Researcher: The target is a pentapeptide repeat-containing protein from Actinomycetota, possibly just one domain of it, and the binder is a nanobody.

Target sequence: MTTDVTGRRFAGEDWYARELVGERFVDCELVDVDLTEATITDCAFEGTRFRNVRLNAARLERTRLTGCTFEGSSFFDATLVGCKLTGSELVGCTLLPLTVEGGDWSYVSLRQADLRRLELTEVNLEEADLTEADLTGAAIHSCRMARAVLRGVVMRGASLVGSDLAGIQLAEVDLRGVTIDLAQAALVAESLGATVV

Starting nanobody: EVQLVESGGGLVQAGGSLRLSCAASGSITDSNKMRWYRQAPGKQRELVASIVGRDNTGYVDSVKGRFTISRDNAENTLYLQMNSLKPEDTAVYYCWDQDLSGGGKEYWGQGTQVTVSS

Here is the predicted structure of the unmutated complex.
Amino acid sequence: MTTDVTGRRFAGEDWYARELVGERFVDCELVDVDLTEATITDCAFEGTRFRNVRLNAARLERTRLTGCTFEGSSFFDATLVGCKLTGSELVGCTLLPLTVEGGDWSYVSLRQADLRRLELTEVNLEEADLTEADLTGAAIHSCRMARAVLRGVVMRGASLVGSDLAGIQLAEVDLRGVTIDLAQAALVAESLGATVV
Amino acid sequence: EVQLVESGGGLVQAGGSLRLSCAASGSITDSNKMRWYRQAPGKQRELVASIVGRDNTGYVDSVKGRFTISRDNAENTLYLQMNSLKPEDTAVYYCWDQDLSGGGKEYWGQGTQVTVSS
Repeated sequence: MTTDVTGRRFAGEDWYARELVGERFVDCELVDVDLTEATITDCAFEGTRFRNVRLNAARLERTRLTGCTFEGSSFFDATLVGCKLTGSELVGCTLLPLTVEGGDWSYVSLRQADLRRLELTEVNLEEADLTEADLTGAAIHSCRMARAVLRGVVMRGASLVGSDLAGIQLAEVDLRGVTIDLAQAALVAESLGATVV
Repeated sequence: EVQLVESGGGLVQAGGSLRLSCAASGSITDSNKMRWYRQAPGKQRELVASIVGRDNTGYVDSVKGRFTISRDNAENTLYLQMNSLKPEDTAVYYCWDQDLSGGGKEYWGQGTQVTVSS
């Protein structure tokens, strides 16, 4: 049963190990809420602000976090399975380590995020904004990344194998030490003005 | 079933170092997520450090820069190097393991006491 909560503010609440199932939060605000070890299943958070929220070791499954803003919040050792983060913005968040199994992160903003050694496989990152993010040693494999923004990104030691890089301004990206596949190498050459046959 | 046995705890003066080990009875591979937790008297168990995959590591703010989690898959052992220890680090430290490829069953160690004197 879906329970809708609209326009509500939760401040300083202790939701440690809380189990949220089938709940929907629209245009809400969570400030200083502790969701450490929480289990969040089949929930939706739409247009909701999370400020200084702790999701340490939380498990989110089939949960939508669309158009949300996370400020100074922690996903330390969280697990995200089949989650939709479309259009959300994460600012000053702790995102490592993070376990991710699938999901839709299209249009997500991760500007200046510390994503070192993050492993993403088969995640939708189309139009994601990774401006100035640190992806050192990250493995981003078989992801949809068309038209993602990689300006100023640091990727030494990263691997992008199998990911769709169409429409990315690859000539502006420092690819030294980055592992790519042959189809991606063709896109890099084209971005530099070559014609690939 | 996996058994986890912690060792390396003890009494140490503030500013000192300890290295905790957690020996696993089964194979540890890069598909394992492993953690150190701690529990001080009268407090909830808290996550201290995690390692996911080969070397995707993280720490709670209170131990960043002082603690280092690592693992040796060939020896089936998880480690926690604890430097610059403080009295507030006093707790029972627990090893935790989850094999992400096999249904996600979790295993806990019995714990090892760390006591940091002023």

Where does it sit?

Modeller: On a patch of loops and strands that includes the target's Phe76, Asp77, Pro97 and Arg117. Numbering runs sequentially along each chain, without an antibody scheme. Every structure and binding effect here is a computed prediction, with no experimental measurement behind it.

Researcher: Would I regret ordering the nanobody with D55H and L100I?

Modeller: Probably; predicted binding gets worse. The binder's Asp55, in CDR2, loses its salt bridge to target Arg117, while Leu100 in CDR3 only grazed target Thr99. The mutant has no reliable pose to show which change matters, so the starting nanobody remains the working design.

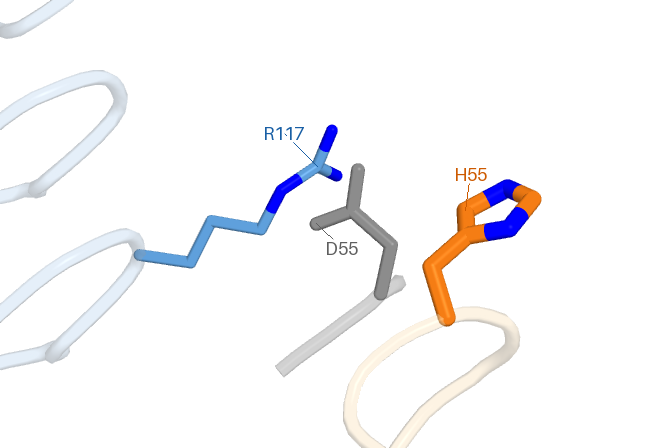
D55H beside target Arg117, with the old side chain gray, the new one orange and target residues blue. The close-ups each come from a single predicted structure, whose polar contacts are dashed; the description keeps to bonds found in a majority of the models.

Researcher: Do S50R and D55E make a better or a worse binder?

Modeller: A worse one, by prediction, with no dependable pose. The binder's Ser50, in CDR2, hydrogen-bonds to target Asp77 and rests against Pro97. Glutamate keeps the charge at 55, but arginine may be too long for serine's place. We keep neither.

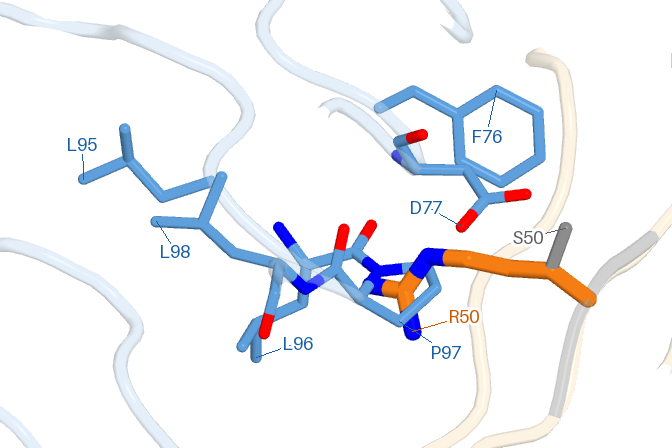
S50R overlaid on the earlier pose, near target Phe76, Asp77 and Pro97.

Researcher: What's the effect of K33H and D55G?

Modeller: Positive, and strongly so in the predictions. In CDR1, Lys33 had a salt bridge to target Asp77 and hydrogen bonds to Thr79 and Thr99; His33 hydrogen-bonds to Asp77 instead. Gly55 only brushes target Arg117. The binder's Arg54 gains a salt bridge to target Glu119, while its Arg35 packs less against Asp77. Glycine may let CDR2 settle differently, though either mutation could be responsible. This becomes the working design.

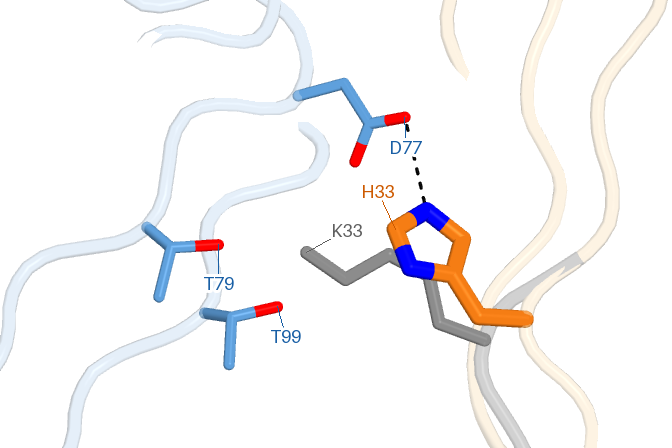
K33H with target Asp77, Thr79 and Thr99.

Researcher: Up, down or flat after S50R and Y59Q?

Modeller: Predicted binding is sharply down, with no trustworthy pose, so we drop both. The binder's Tyr59 only skimmed target Phe76, whereas Ser50 had a hydrogen bond to Asp77 to lose. Crowding by arginine is again plausible.

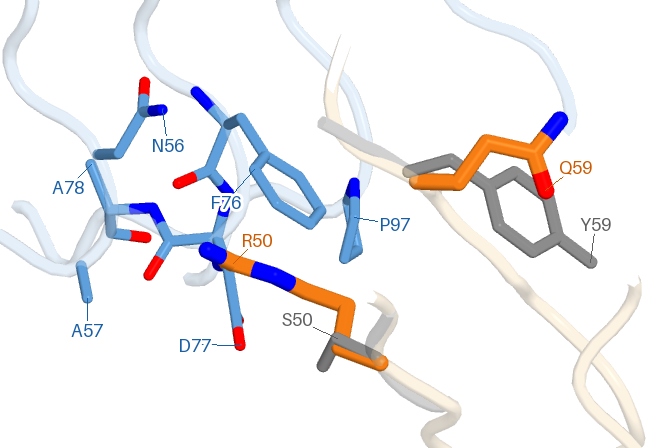
S50R and Y59Q overlaid on the earlier pose, near target Phe76, Asp77 and Pro97.

Researcher: With R54I and N56S, does it hold on as well as before?

Modeller: Yes, and it's predicted to hold better. Arg54 gives up its salt bridge to target Glu119 and a hydrogen bond to the Gly137 backbone. Ile54 packs against Glu119, and its backbone hydrogen-bonds to Arg117 and Glu119. Ser56 keeps asparagine's contact with Arg117 but not with Pro97, and framework Lys64 gains a hydrogen bond to target Thr94. Close fit may matter more than charge here. Both join the working design.

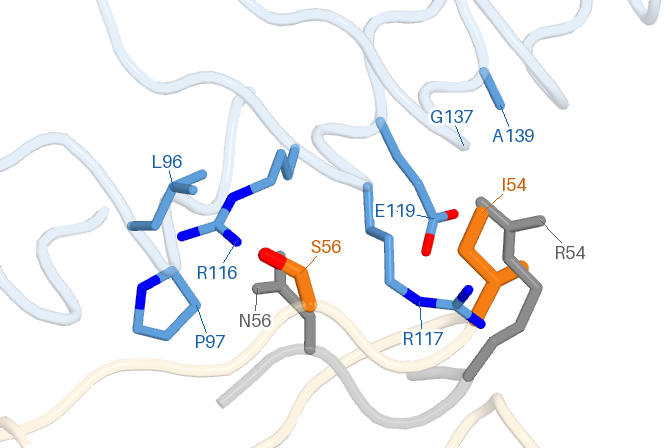
R54I and N56S among target Pro97, Arg117, Glu119 and Gly137.

Researcher: Does the G53N and G58F mutant retain less affinity than the working design?

Modeller: Yes, far less is predicted, and the pose changes. Gly53 lay lightly against target Glu119, and Gly58 against Phe76, Leu96 and Pro97. Now Asn53 grazes Arg116 and Phe58 packs against Val91, suggesting the original arrangement lacks room for the added bulk. The glycines stay.

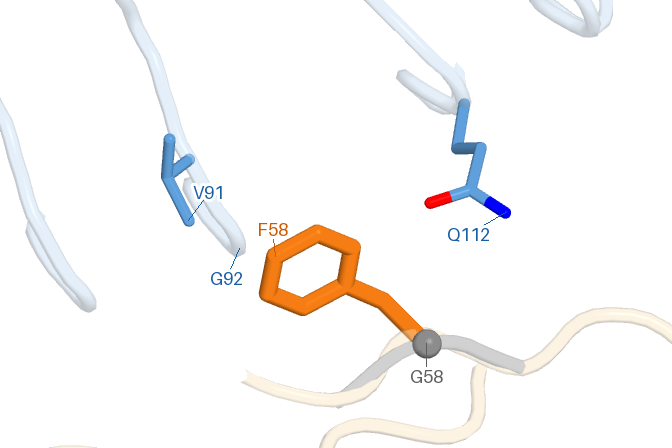
G58F near target Val91, Gly92 and Gln112, with the old binder overlaid on the new pose.

Researcher: Would I regret ordering R35W with I54T?

Modeller: Probably; modelled binding gets much worse, and no clear pose emerges. Tryptophan cannot replace the salt bridge from Arg35 in CDR1 to target Asp77, and threonine offers less nonpolar surface than Ile54 against Glu119. We pass on both.

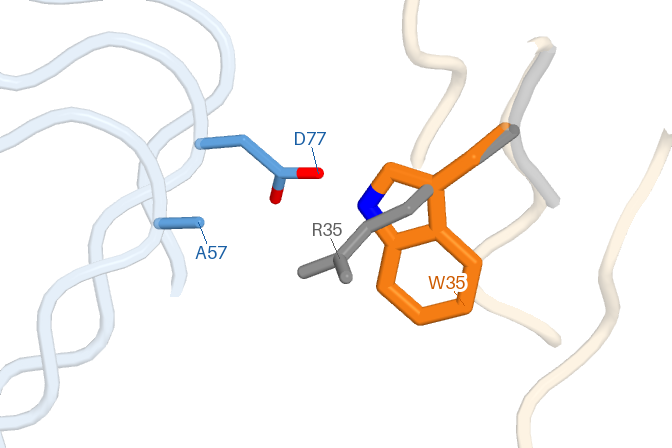
R35W overlaid on the earlier pose, beside target Ala57 and Asp77.

Researcher: Is it a better or worse binder with T57L and G102S?

Modeller: A better one, as computed. Leu57 in CDR2 touches target Leu96 and Pro97 only lightly, as threonine did, and position 102 in CDR3 has no lasting target contact either way. The contacts don't explain the gain. Both enter the working design.

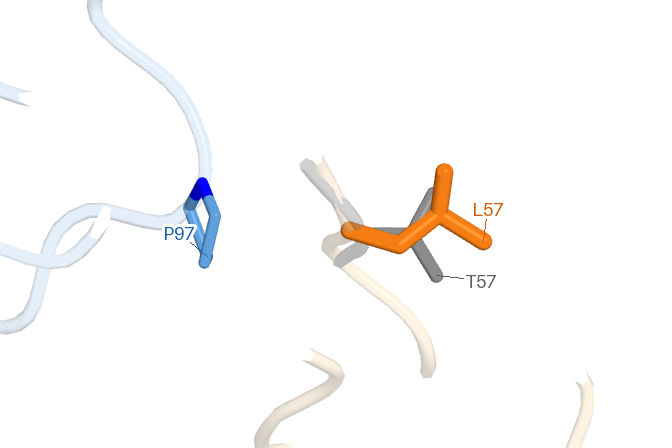
T57L beside target Pro97.

Researcher: A verdict on the effect of S50R and G58V?

Modeller: Negative, heavily so by prediction, and the pose is unresolved. The binder's Ser50 and Gly58 both face target Phe76 and Pro97, so enlarging them probably crowds the same patch. The working design stands.

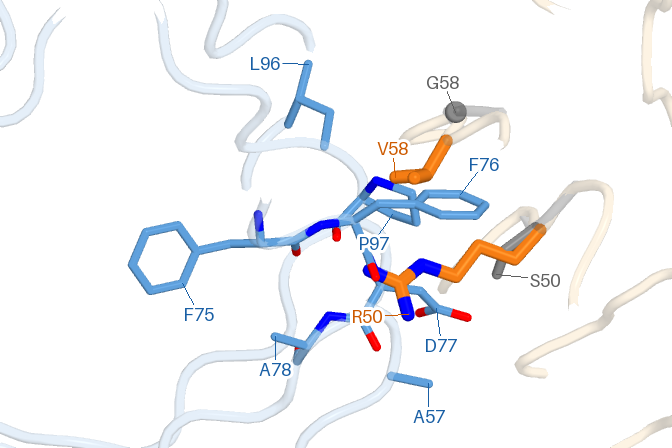
S50R and G58V overlaid on the earlier pose, near target Phe76, Asp77 and Pro97.

Researcher: After G53K and I54Q, is binding up, down or flat?

Modeller: Far down in the model. Lys53 merely grazes target Glu119, forming no salt bridge. Gln54 still packs there and keeps the backbone hydrogen bond to Arg117, but loses the one to Glu119. The binder's His33 also stops packing against Asp77, so the disturbance seems to spread. Neither is kept.

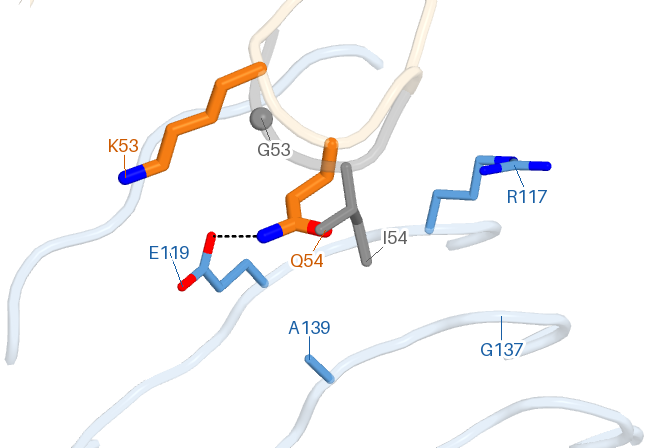
G53K and I54Q with target Arg117 and Glu119.

Researcher: Does the I54R and L57A mutant hold on as well?

Modeller: No, it's expected to hold less well. Arg54 keeps both backbone hydrogen bonds and restores the salt bridge to target Glu119, while Ala57 still skims Leu96 and Pro97. Losing nonpolar bulk at either position might outweigh the charge pair. Ile54 and Leu57 stay.

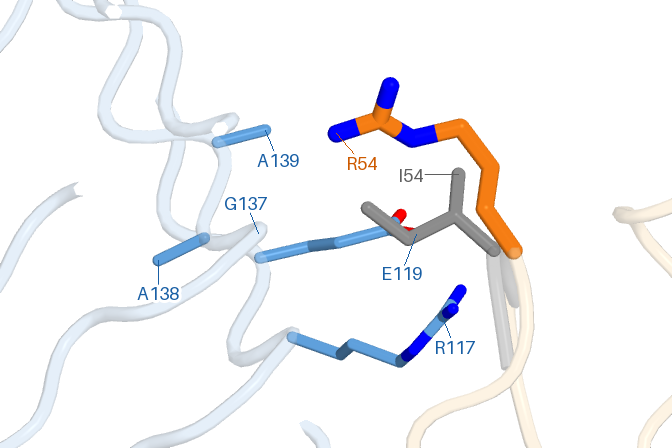
I54R with target Arg117, Glu119 and Gly137.

Researcher: Do I54L and S56D leave less affinity than the working design has?

Modeller: Yes, much less by prediction. Leu54 makes no stable contact, suggesting that shape counts as well as hydrophobicity. Asp56 only brushes target Pro97, Arg116 and Arg117, despite its complementary charge. Framework Tyr37 gains a hydrogen bond to target Glu37, but His33 loses its packing against Asp77. We discard the pair.

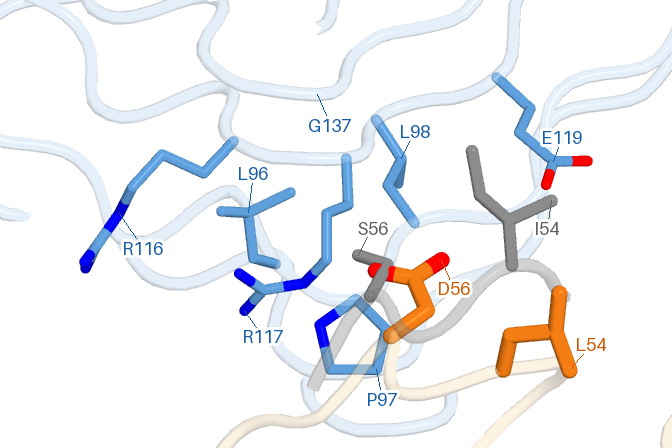
I54L and S56D near target Pro97, Arg116, Arg117 and Glu119.

Researcher: Is R35K with G58Y an order I'd regret?

Modeller: Probably; predicted binding falls steeply, with no credible pose. Lysine keeps the charge at 35 but lacks arginine's forked group for gripping target Asp77. Tyrosine puts a ring where glycine lay beside target Phe76 and Pro97. Either could be costly, and neither goes forward.

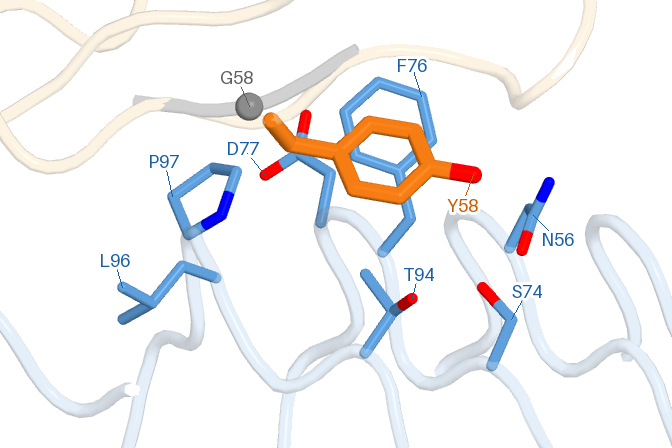
G58Y overlaid on the earlier pose, near target Phe76, Leu96 and Pro97.

Researcher: Better or worse with G55H and L57W?

Modeller: Much worse, the predictions say. Both positions had only glancing contacts. Now both make backbone hydrogen bonds to target Arg117, and Trp57 packs against it. The framework also gains contacts with target Glu37, Ala57 and Thr94. But the binder's His33 and Leu47 stop packing against Asp77, and Ile54 loses its backbone bond to Glu119. The new contacts apparently displace more useful ones, so we leave both out.

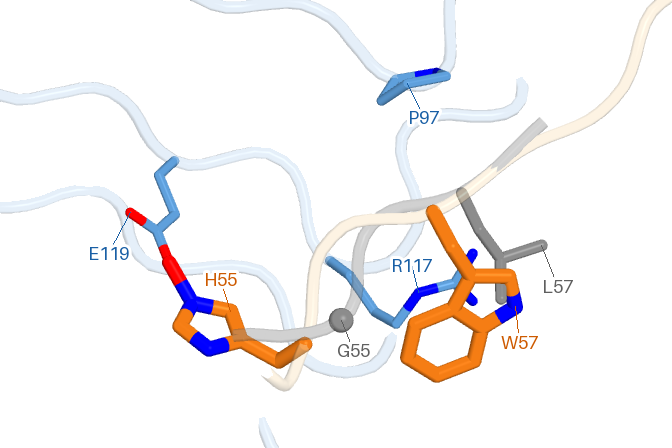
G55H and L57W with target Pro97, Arg117 and Glu119.

Researcher: What's the effect of G53R and G55Y?

Modeller: Negative, by a wide computed margin. Unlike the glycines, Arg53 forms a salt bridge with target Glu119, and Tyr55 packs against Arg117 and bonds to it through the backbone. Tyr37 reaches target Glu37 too. Yet Ile54 loses its hold on Glu119, and His33 its packing against Asp77, which looks like another poor trade. The working design is unchanged.

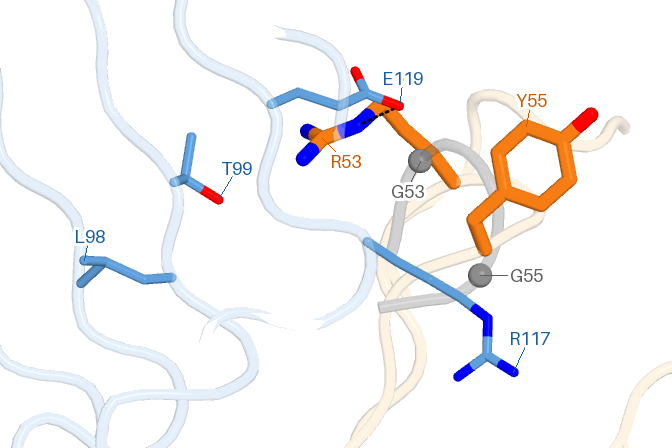
G53R and G55Y beside target Arg117 and Glu119.

Researcher: Up, down or flat for H33Y and G53N?

Modeller: Well down, as modelled, with no settled pose. Tyrosine may be too long to reproduce His33's hydrogen bond and packing with target Asp77. But Asn53, replacing the glycine near Glu119, also appeared in an earlier weak mutant, so tyrosine's share is unclear. We take neither.

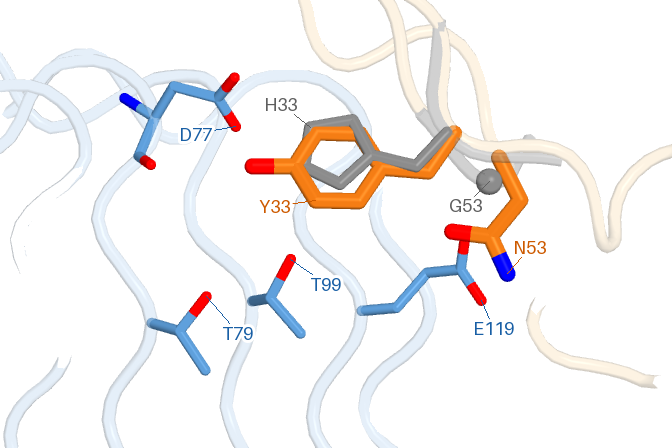
H33Y and G53N overlaid on the earlier pose, near target Asp77, Thr99 and Glu119.

Researcher: Does it hold on as well with G55S and G58L?

Modeller: No, its predicted hold is far weaker and its pose uncertain. Gly55 skimmed target Arg117, and Gly58 the Phe76, Leu96 and Pro97 patch. Such light contacts may mark tight spaces, or turns that need glycine's flexibility. Both glycines remain.

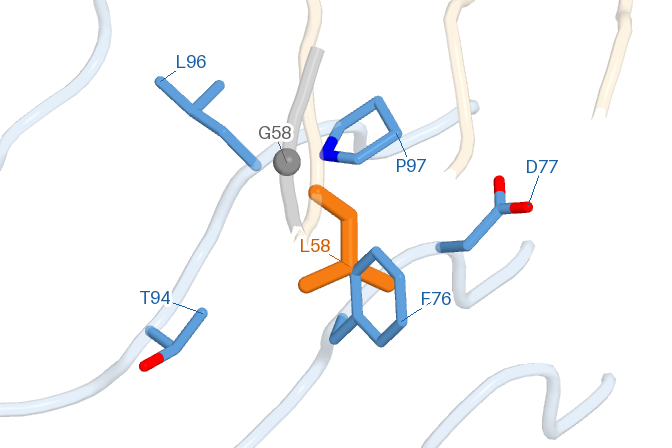
G58L overlaid on the earlier pose, near target Phe76, Leu96 and Pro97.

Researcher: Does the S56T and Y59W mutant retain less affinity?

Modeller: Yes, far less is expected, with no reliable pose. Threonine adds a methyl where Ser56 meets target Arg117, and tryptophan enlarges the ring near Phe76. Even these conservative changes may disturb CDR2's fit, so we keep neither.

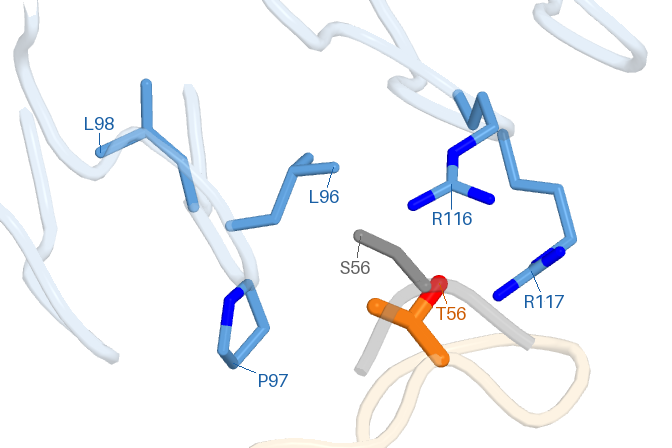
S56T near target Pro97, Arg116 and Arg117.

Researcher: Which design comes out best overall?

Modeller: The one carrying K33H, R54I, D55G, N56S, T57L and G102S. It is predicted to bind far better than the start, with a confidently modelled interface.

Final nanobody: EVQLVESGGGLVQAGGSLRLSCAASGSITDSNHMRWYRQAPGKQRELVASIVGIGSLGYVDSVKGRFTISRDNAENTLYLQMNSLKPEDTAVYYCWDQDLSSGGKEYWGQGTQVTVSS

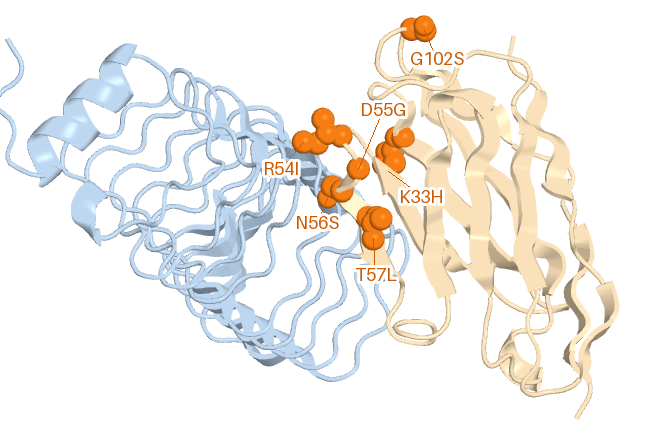
The final complex, with the target pale blue, the binder pale orange and the changed side chains as orange spheres.

Researcher: So what does this target want from a binder?

Modeller: The predictions favor surrounding target Asp77 with the binder's His33 and Ser50 for hydrogen bonds and Arg35 for a salt bridge. Nonpolar Leu47 and Val52 cover target Phe76 and Pro97 respectively, while framework Gln44 and Lys64 meet target Tyr16 and Thr94. At target Arg117 and Glu119, they favor close fit: branched Ile54 with its backbone hydrogen bonds, and small Ser56. Leu57 and Ser102 are favored together, for unclear reasons.

They favor glycine at binder positions 53, 55 and 58, and disfavor arginine at 50, replacing Arg35 or Tyr59, and adding bulk or charge pairs at the expense of existing contacts with Asp77 and Glu119. Since every mutant paired two mutations, each single-position preference is an inference.